Tuning a nanobody against a Streptomyces restriction endonuclease

The target is a restriction endonuclease from Streptomyces, or possibly one domain of it. The site is mostly helical, with hydrophobic side chains lying among charged ones, many of them acidic.

Target sequence: MNQRKEWEKYQDKVAEILSEFGFATEVEEVIEGARGRHEVDVTARIRYAGIDQLWIVECKKWKRPVPKERVLAFASIIDDVGADRGLIFAEGGFQAGAVRASRNSSITLTNLTDFVSNSENELSTIKVSGLVRRIAELENKFHAIWDLNLTERNRVHSRYVGPESFGLKEPIAVGACLSTLKDSLEAASFNRWPVPYRPLDQAEDYSNGLIDVKNWDGLLFVAEKTLETCDRIYDHMVGHGDSDIRWQDLQPPELTDLLAAIRNMRSH

Starting nanobody: QVQLQESGGGLVQAGGSLRLSCAASGSIFIPKVMGWYRQAPGKQREFVAISLTSINVEAGSVKGRFTISRDNAKNTVYLQMNSLEPEDTAVYYCNVRVGLAEYWGQGTQVTVSA

The predicted pose of the binder on its target:
Amino acid sequence: MNQRKEWEKYQDKVAEILSEFGFATEVEEVIEGARGRHEVDVTARIRYAGIDQLWIVECKKWKRPVPKERVLAFASIIDDVGADRGLIFAEGGFQAGAVRASRNSSITLTNLTDFVSNSENELSTIKVSGLVRRIAELENKFHAIWDLNLTERNRVHSRYVGPESFGLKEPIAVGACLSTLKDSLEAASFNRWPVPYRPLDQAEDYSNGLIDVKNWDGLLFVAEKTLETCDRIYDHMVGHGDSDIRWQDLQPPELTDLLAAIRNMRSH
Amino acid sequence: QVQLQESGGGLVQAGGSLRLSCAASGSIFIPKVMGWYRQAPGKQREFVAISLTSINVEAGSVKGRFTISRDNAKNTVYLQMNSLEPEDTAVYYCNVRVGLAEYWGQGTQVTVSA
């Protein structure tokens, strides 16, 4: 593959990472600055807290360390186009003078491997924040069922398929599951593993309920599928869902089978 | 963007075998979840198998006959389908979760003749 195709792939990879964080990216964009026009390897734009931000990126697929002069020149471009941050990616690293020149500046010096590694951790943090917010929303929705007046409670109760006339077993099971999941997401954020998961179908049986989840990939998948299931349970209970669906059919089979597989991996 | 290239479908006699492949390209992240779903005509899409980084899971209806595996160096997921039955006839879809996004393949037809 010729050198231009390798350089285009490198720029595309950088743009891909930034777009995963919600940036609108362009490759080889020409930007008008106050002092001239600049062709930037990658631009990334995002609206954040109601404010538009511009990041500009320089990609150096060089074997040699990037010198101080390149960092200073890039700083001038940032200032000229009014960018909020700049990134320089270099596979050959940076000279000590370049590192010092970036200190206390809006320029981040990195390489593709380090950026990918750090970006994966931040993507997990973004997912956790979204999951915690969805948990809180669901907790509020299910808690509100207990605040219903008599007529509305009788309607919700008549759609409850469990054996107990006053026991809204699904709201209780959901509440226990969500509480455990919230605590486990927090514990995992402090790198405390394994973390417990309380299955929806076993929330009523404390003696055998908990499943140990050992890593982020399992926890995030289980959390997402659990919240989808809780949404379906809520919709079924309040009459928004298909009336033919039994509550035990609301859990997707990939969640059921994954939990069984995780349970079988237990070591005592 | 992420592109999914599915292959390995086709027509096979009952009792035969096929191996499906799905290669994910255009992503710098290792896919966290790769899997297979299928949809027979007139039916809802159903779960077949998923591979997480530490665990593989096959649906109960295909467990023992189908095996999912992955090659992280190639970002490719495989579905080995043995002892195929006419009921396995469906379009098989690759599903990949990378970063914050979920991607679906175009689908590959598997037809199992009696």

Every structure and binding outcome here comes from computation rather than measurement. Residues are numbered sequentially along each chain, not by an antibody scheme.

At the start, the binder's CDR1 and CDR3 loops reach the target's Ile17, Leu123 and Phe221, while CDR2 and the framework cover the helix around Leu258. Each mutant is made from the running best and compared with it.

1. What does E58Y do in CDR2? Prediction: Binding is much weaker. The binder's Glu58 only grazes the target's Asp257, and with tyrosine no reliable pose emerges. So slight a contact does not explain the loss.

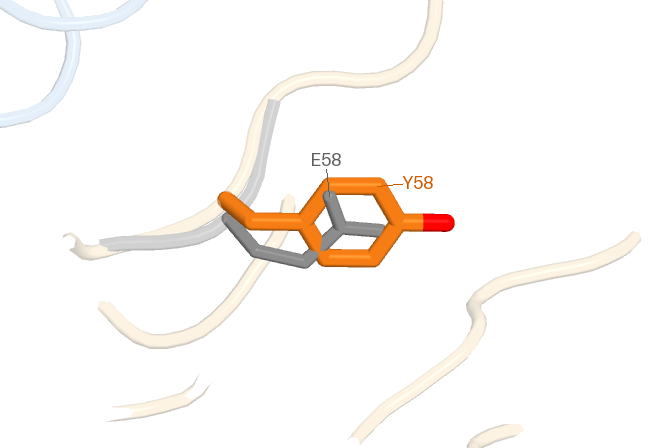
E58Y, with no target residue near enough to draw; close-ups show old side chains in gray, new ones in orange and target residues in blue. In every panel, a dashed line is a polar contact in that particular model; the discussion ignores those that don't recur across predictions.

2. How does A59L fare next door? Prediction: The mutant underperforms badly in silico. The binder's Ala59 sits at the edge of the target's Asp257, and the leucine version finds no dependable placement. A larger, greasy side chain may fit poorly beside that acid.

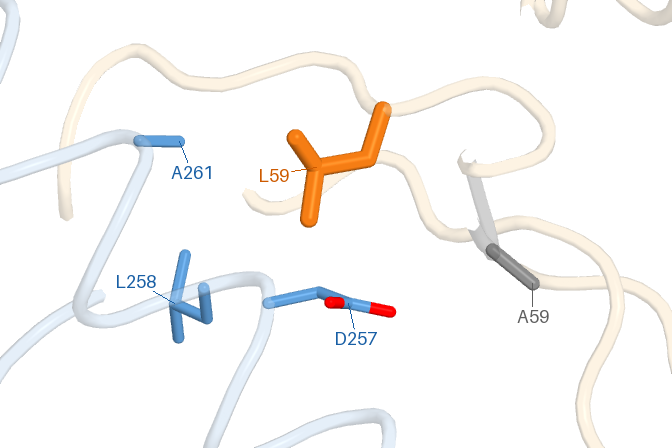
A59L overlaid on the earlier pose, with target Asp257, Leu258 and Ala261.

3. What follows from F29H in CDR1 with L52K in CDR2? Prediction: Affinity is far lower. The binder's Phe29 packs against the target's Ile17, Val116 and Leu123, while Leu52 brushes Leu258. Both become more polar and the pose becomes uncertain, but either substitution could be responsible.

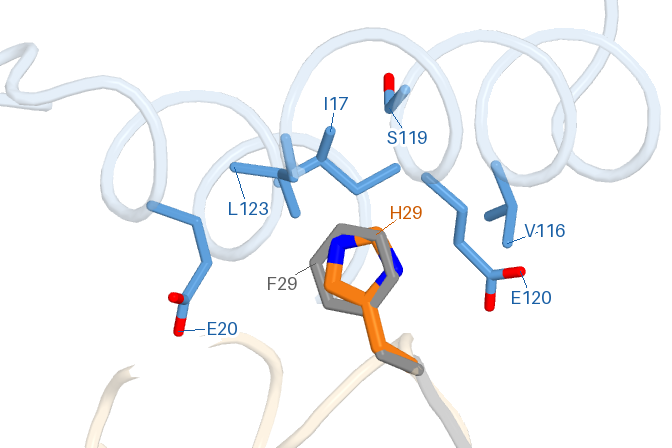
F29H overlaid on the earlier pose, with target Ile17, Val116 and Leu123.

4. And F29L alone? Prediction: Affinity increases, making this the running best. Leucine trades the ring's contacts for packing on the target's Glu20 and Phe21, and the backbones of binder residues 28 and 29 now hydrogen-bond to Glu20. The smaller side chain seems to let CDR1 settle differently.

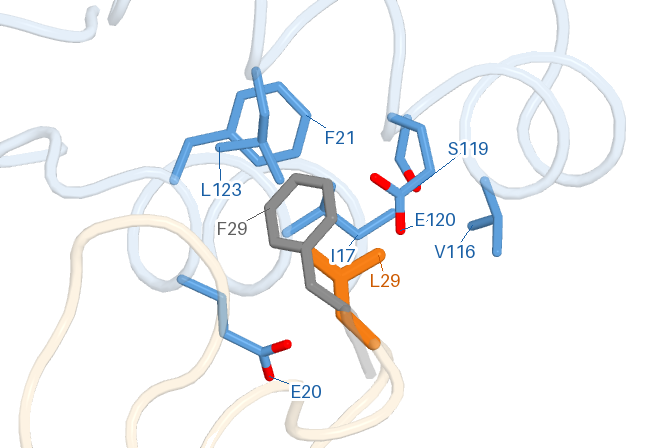
F29L with target Ile17, Glu20, Phe21 and Leu123.

5. What does E58Y do on this new background? Prediction: The effect is again strongly negative. The binder's Glu58 still hardly meets the target's Asp257, and tyrosine again leaves the pose unresolved, suggesting a cause beyond direct contact.

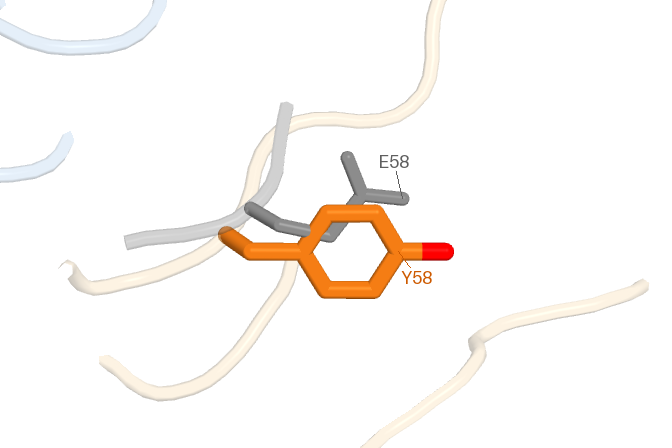
E58Y, with no target residue close enough to be shown.

6. What about L100I and A101Q in CDR3? Prediction: Affinity decreases sharply. The binder's Leu100 packs on the target's Phe21, Tyr48 and Lys127; of these, isoleucine keeps only Lys127. Both new residues lean on the target's Glu20, which loses its hydrogen bonds to the backbone of binder residues 28 and 29. The pair apparently disturbs both loops.

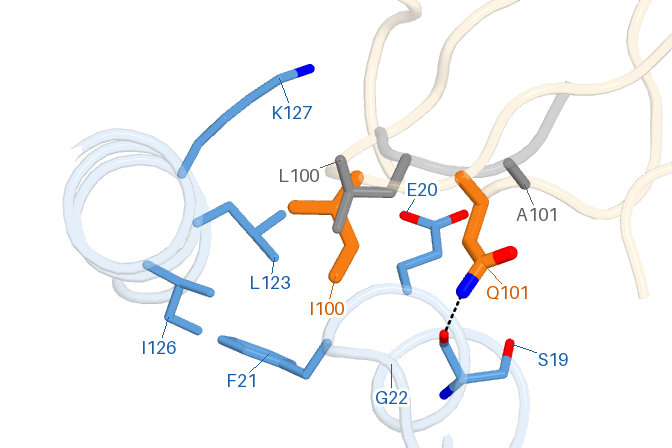
L100I and A101Q with target Glu20, Phe21 and Lys127.

7. How do V33I in CDR1 and S54G in CDR2 compare? Prediction: The mutant outperforms the running best in silico and replaces it. Position 33 actually loosens its contact with the target's Phe221, and glycine gives up serine's hydrogen bond to Asn215. However, the binder's Thr53 backbone takes over that partner, and Leu100 gains packing on the target's Ile126. Glycine's flexibility may help, though neither substitution is tested alone.

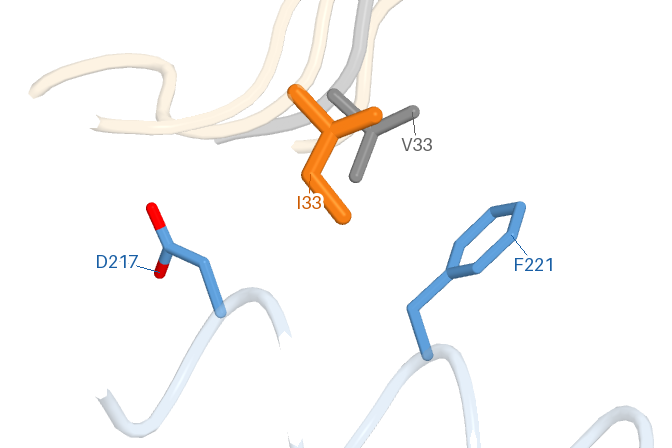
V33I with target Asp217 and Phe221.

8. What happens with A59H and L100Y? Prediction: Binding is far weaker. The binder's His59 hydrogen-bonds to the target's Asp257, and Tyr100 to Ser124, but the pose shifts. Position 100 loses its packing on the target's Ile46, Tyr48 and Ile126 and its backbone pairing with Phe21. New hydrogen bonds seem poor payment for leaving that hydrophobic pocket.

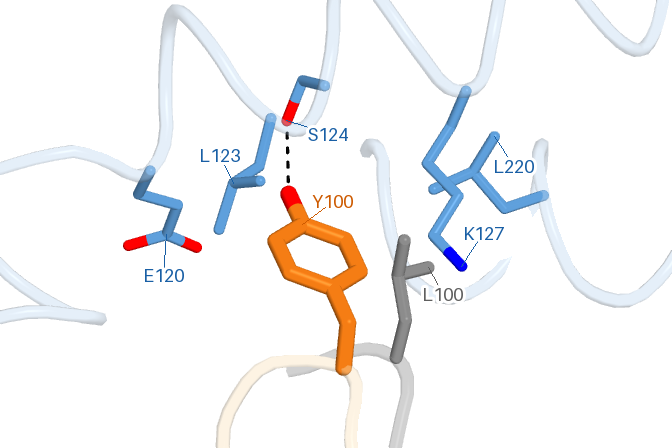
L100Y with target Leu123, Ser124 and Lys127, the old binder overlaid on the new pose.

9. Where do G26N and I28Y take CDR1? Prediction: Affinity is essentially unchanged, so the running best stays. The binder's Tyr28 keeps isoleucine's contacts with the target's Glu16, Ile17 and Glu20 and adds Lys13, while Asn26 remains peripheral. This edge appears to have room for a ring without rewarding it.

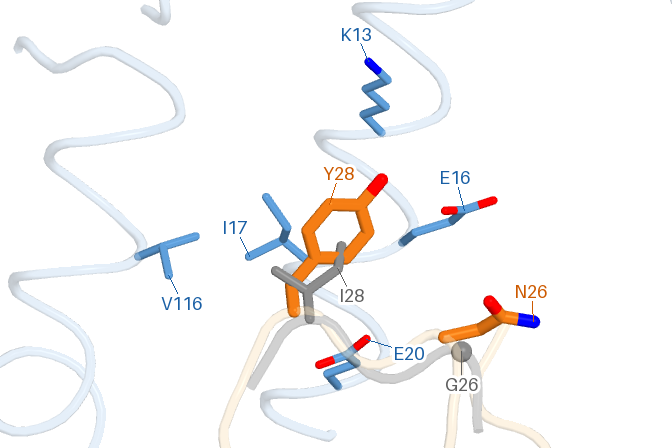
I28Y and G26N with target Lys13, Glu16, Ile17 and Glu20.

10. What comes of L29I with L100F? Prediction: Binding is stronger, and both substitutions are carried forward. The binder's Phe100 keeps the backbone pairing with the target's Phe21 and the packing on Ile46, Tyr48, Ile126 and Lys127, and adds Phe23 and Leu123. Ile29 largely withdraws from the interface, while binder residues 33 and 97 gain packing on the target's Phe221. A better-filled pocket is a plausible cause, but the pairing prevents firm credit.

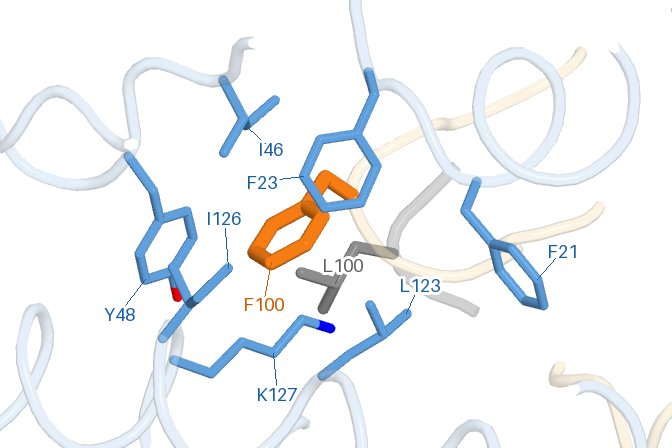
L100F with target Phe21, Phe23, Ile46, Tyr48, Leu123, Ile126 and Lys127.

11. What is the effect of P31G in CDR1 and A101V in CDR3? Prediction: It is strongly negative, with no convincing pose. The binder's Pro31 makes no lasting contact, and Ala101 only skims target residues 20 to 22. The contacts offer no explanation, though glycine might loosen one loop or valine crowd the other.

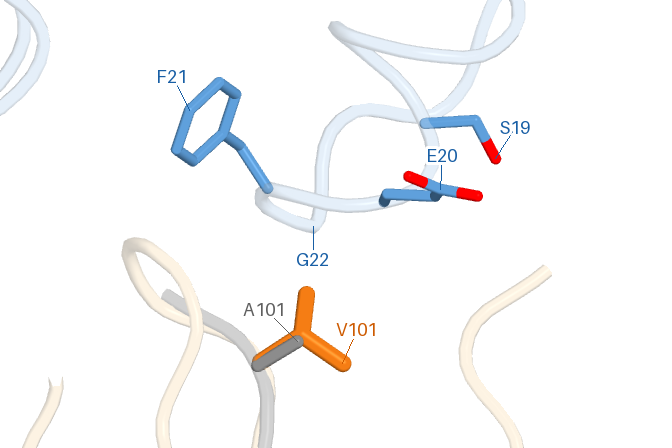
A101V overlaid on the earlier pose, with target Glu20, Phe21 and Gly22.

12. And I28Q with F100W? Prediction: Affinity falls steeply. The binder's Ile28 rests on the target's Ile17 and Phe100 fills the pocket, whereas the mutant cannot be placed reliably. Tryptophan may be too large, glutamine too polar, or both.

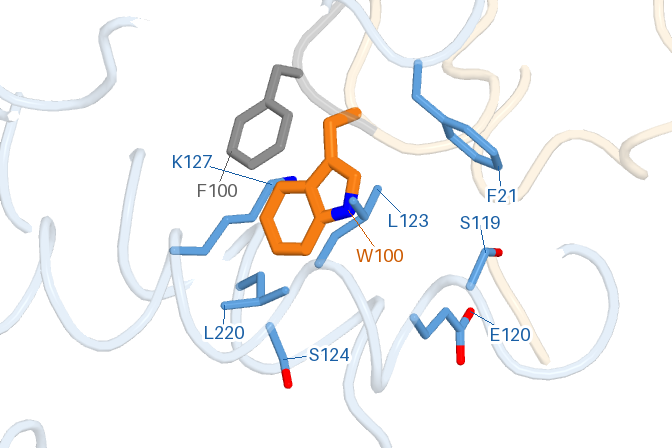
F100W overlaid on the earlier pose, with target Phe21, Leu123 and Lys127.

13. How does I33F fare with R97Y in CDR3? Prediction: In silico, the mutant underperforms by a wide margin. The binder's Phe33 still packs on the target's Phe221, but Tyr97 loses arginine's packing there and its salt bridge to Glu224, hydrogen-bonding to Lys127 instead. Binder residues 99 and 100 also lose their backbone bonds to the target's Lys127 and Phe21. Arginine may help hold CDR3 in place, although it is not changed alone.

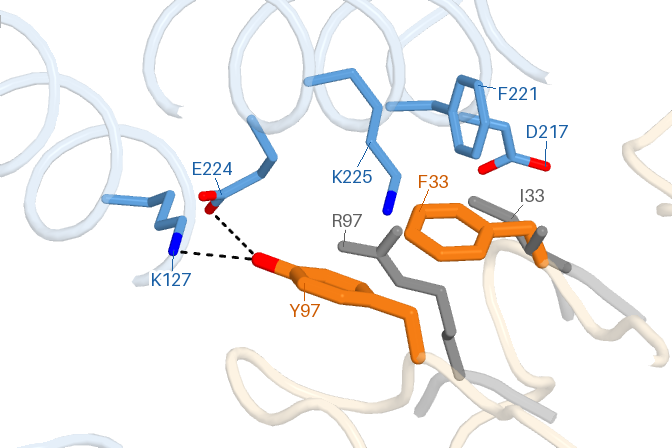
R97Y and I33F with target Lys127, Phe221 and Glu224.

14. What do T53M and V57T do in CDR2? Prediction: Affinity is much lower. The binder's Thr53 hydrogen-bonds to the target's Asn215 and Asp217, whereas methionine merely packs on Gly218. The binder's Thr57 gains a hydrogen bond to the target's Asp257 backbone but loses valine's packing on Leu258. Each substitution arguably puts the wrong polarity in its spot.

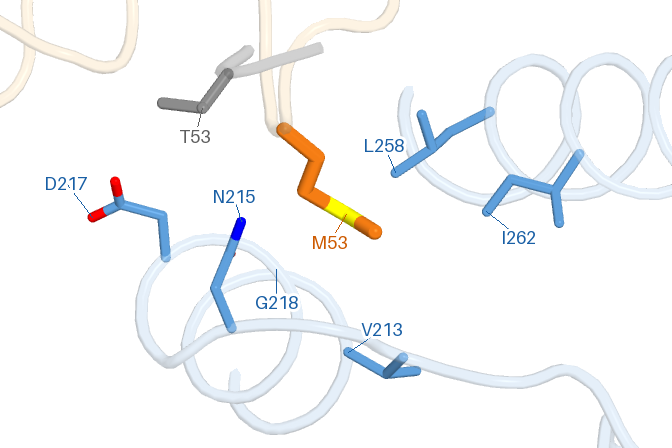
T53M with target Asn215, Asp217 and Gly218.

15. What about A59Y? Prediction: Binding is weaker. Like alanine, tyrosine scarcely reaches the target's Asp257. Meanwhile the binder's Thr53 loses its hydrogen bond to Asp217, and Ile55 its packing on the target's Ala261 and Met265. Bulk here seems to unsettle the rest of CDR2.

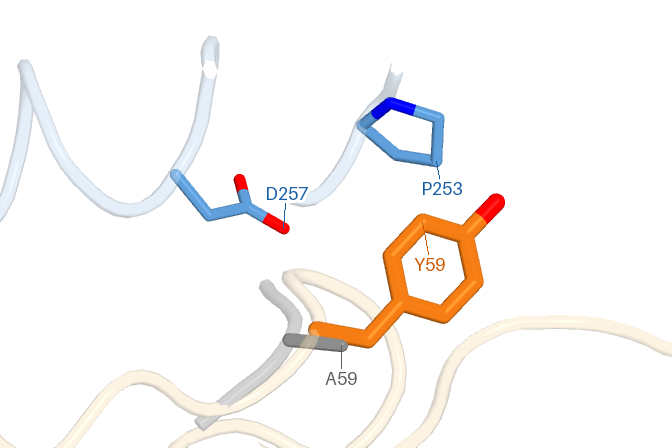
A59Y with target Pro253 and Asp257.

16. How does I33F behave alongside L52K? Prediction: Affinity decreases greatly. The binder's Phe33 keeps the target's Phe221 and adds Asp217, but Lys52 loses leucine's packing on Phe221 and Leu258 and forms no salt bridge with Asp217. The framework's Tyr37 and Phe47 also lose some packing. A charge probably suits this greasy spot poorly, though Phe33 may share the blame.

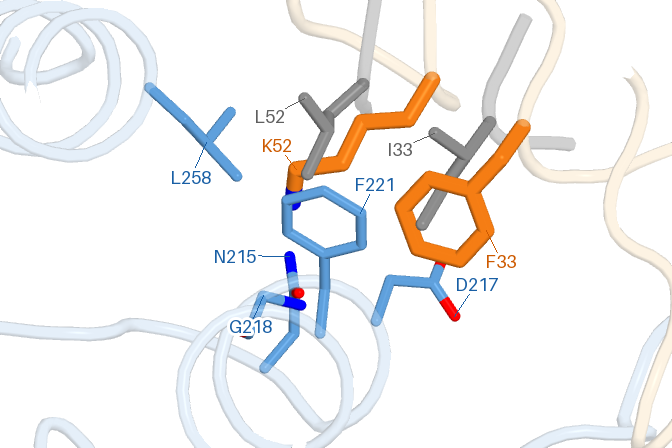
L52K and I33F with target Asp217, Phe221 and Leu258.

17. What does I28S do by itself? Prediction: The effect is negative and large. The binder's Ile28 packs on the target's Ile17, and with serine no trustworthy pose remains. Since tyrosine is tolerated in an earlier pair and glutamine appears in a much weaker one, this position probably needs nonpolar surface.

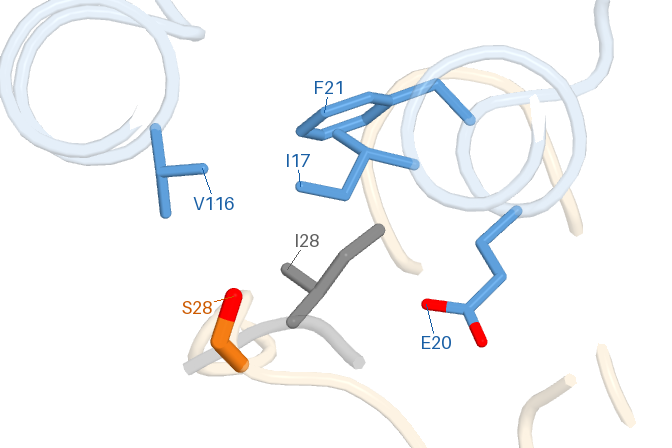
I28S overlaid on the earlier pose, with target Ile17, Glu20, Phe21 and Val116.

The overall best is mutant 10, carrying F29I, V33I, S54G and L100F relative to the start. Its predicted binding is far stronger than the starting design's, and its interface is modelled with confidence.

Final nanobody: QVQLQESGGGLVQAGGSLRLSCAASGSIIIPKIMGWYRQAPGKQREFVAISLTGINVEAGSVKGRFTISRDNAKNTVYLQMNSLEPEDTAVYYCNVRVGFAEYWGQGTQVTVSA

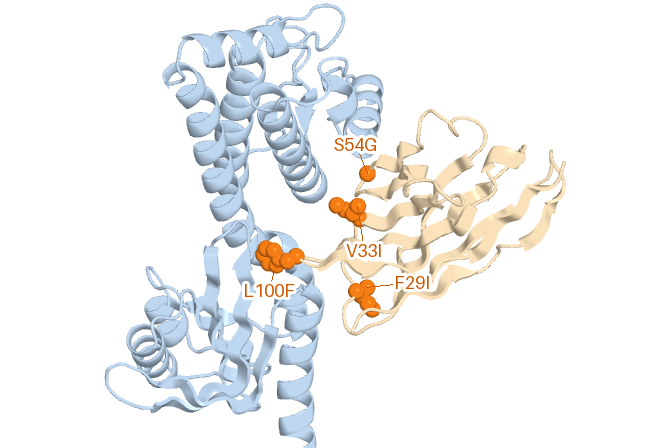
The final complex, with the target pale blue, the binder pale orange and side chains that differ from the start as orange spheres.

What does this target want from a binder? The predictions favor phenylalanine at binder position 100, in the pocket formed by the target's Phe23, Ile46, Tyr48, Leu123, Ile126 and Lys127, with the CDR3 backbone bonded to Phe21 and Lys127. In CDR1 they favor a hydrophobic side chain at 28 against the target's Ile17 and an aliphatic one at 29.

They also favor aliphatic residues at binder positions 33, 50, 52, 55 and 57, covering the target's Phe221 and the Leu258 helix, with the framework's Tyr37 and Phe47 alongside. Polar groups belong where they have partners: binder Thr53, next to Gly54, with the target's Asn215 and Asp217, and binder Arg97 with the target's Glu224.

The predictions argue against tyrosine at binder position 58, bulk at 59 and serine at 28. Less certainly, since these come only in pairs, they discourage lysine at 52, phenylalanine at 33, and isoleucine, tyrosine or tryptophan at 100. Throughout, giving up hydrophobic packing for a new side-chain hydrogen bond tends to accompany weaker predicted binding.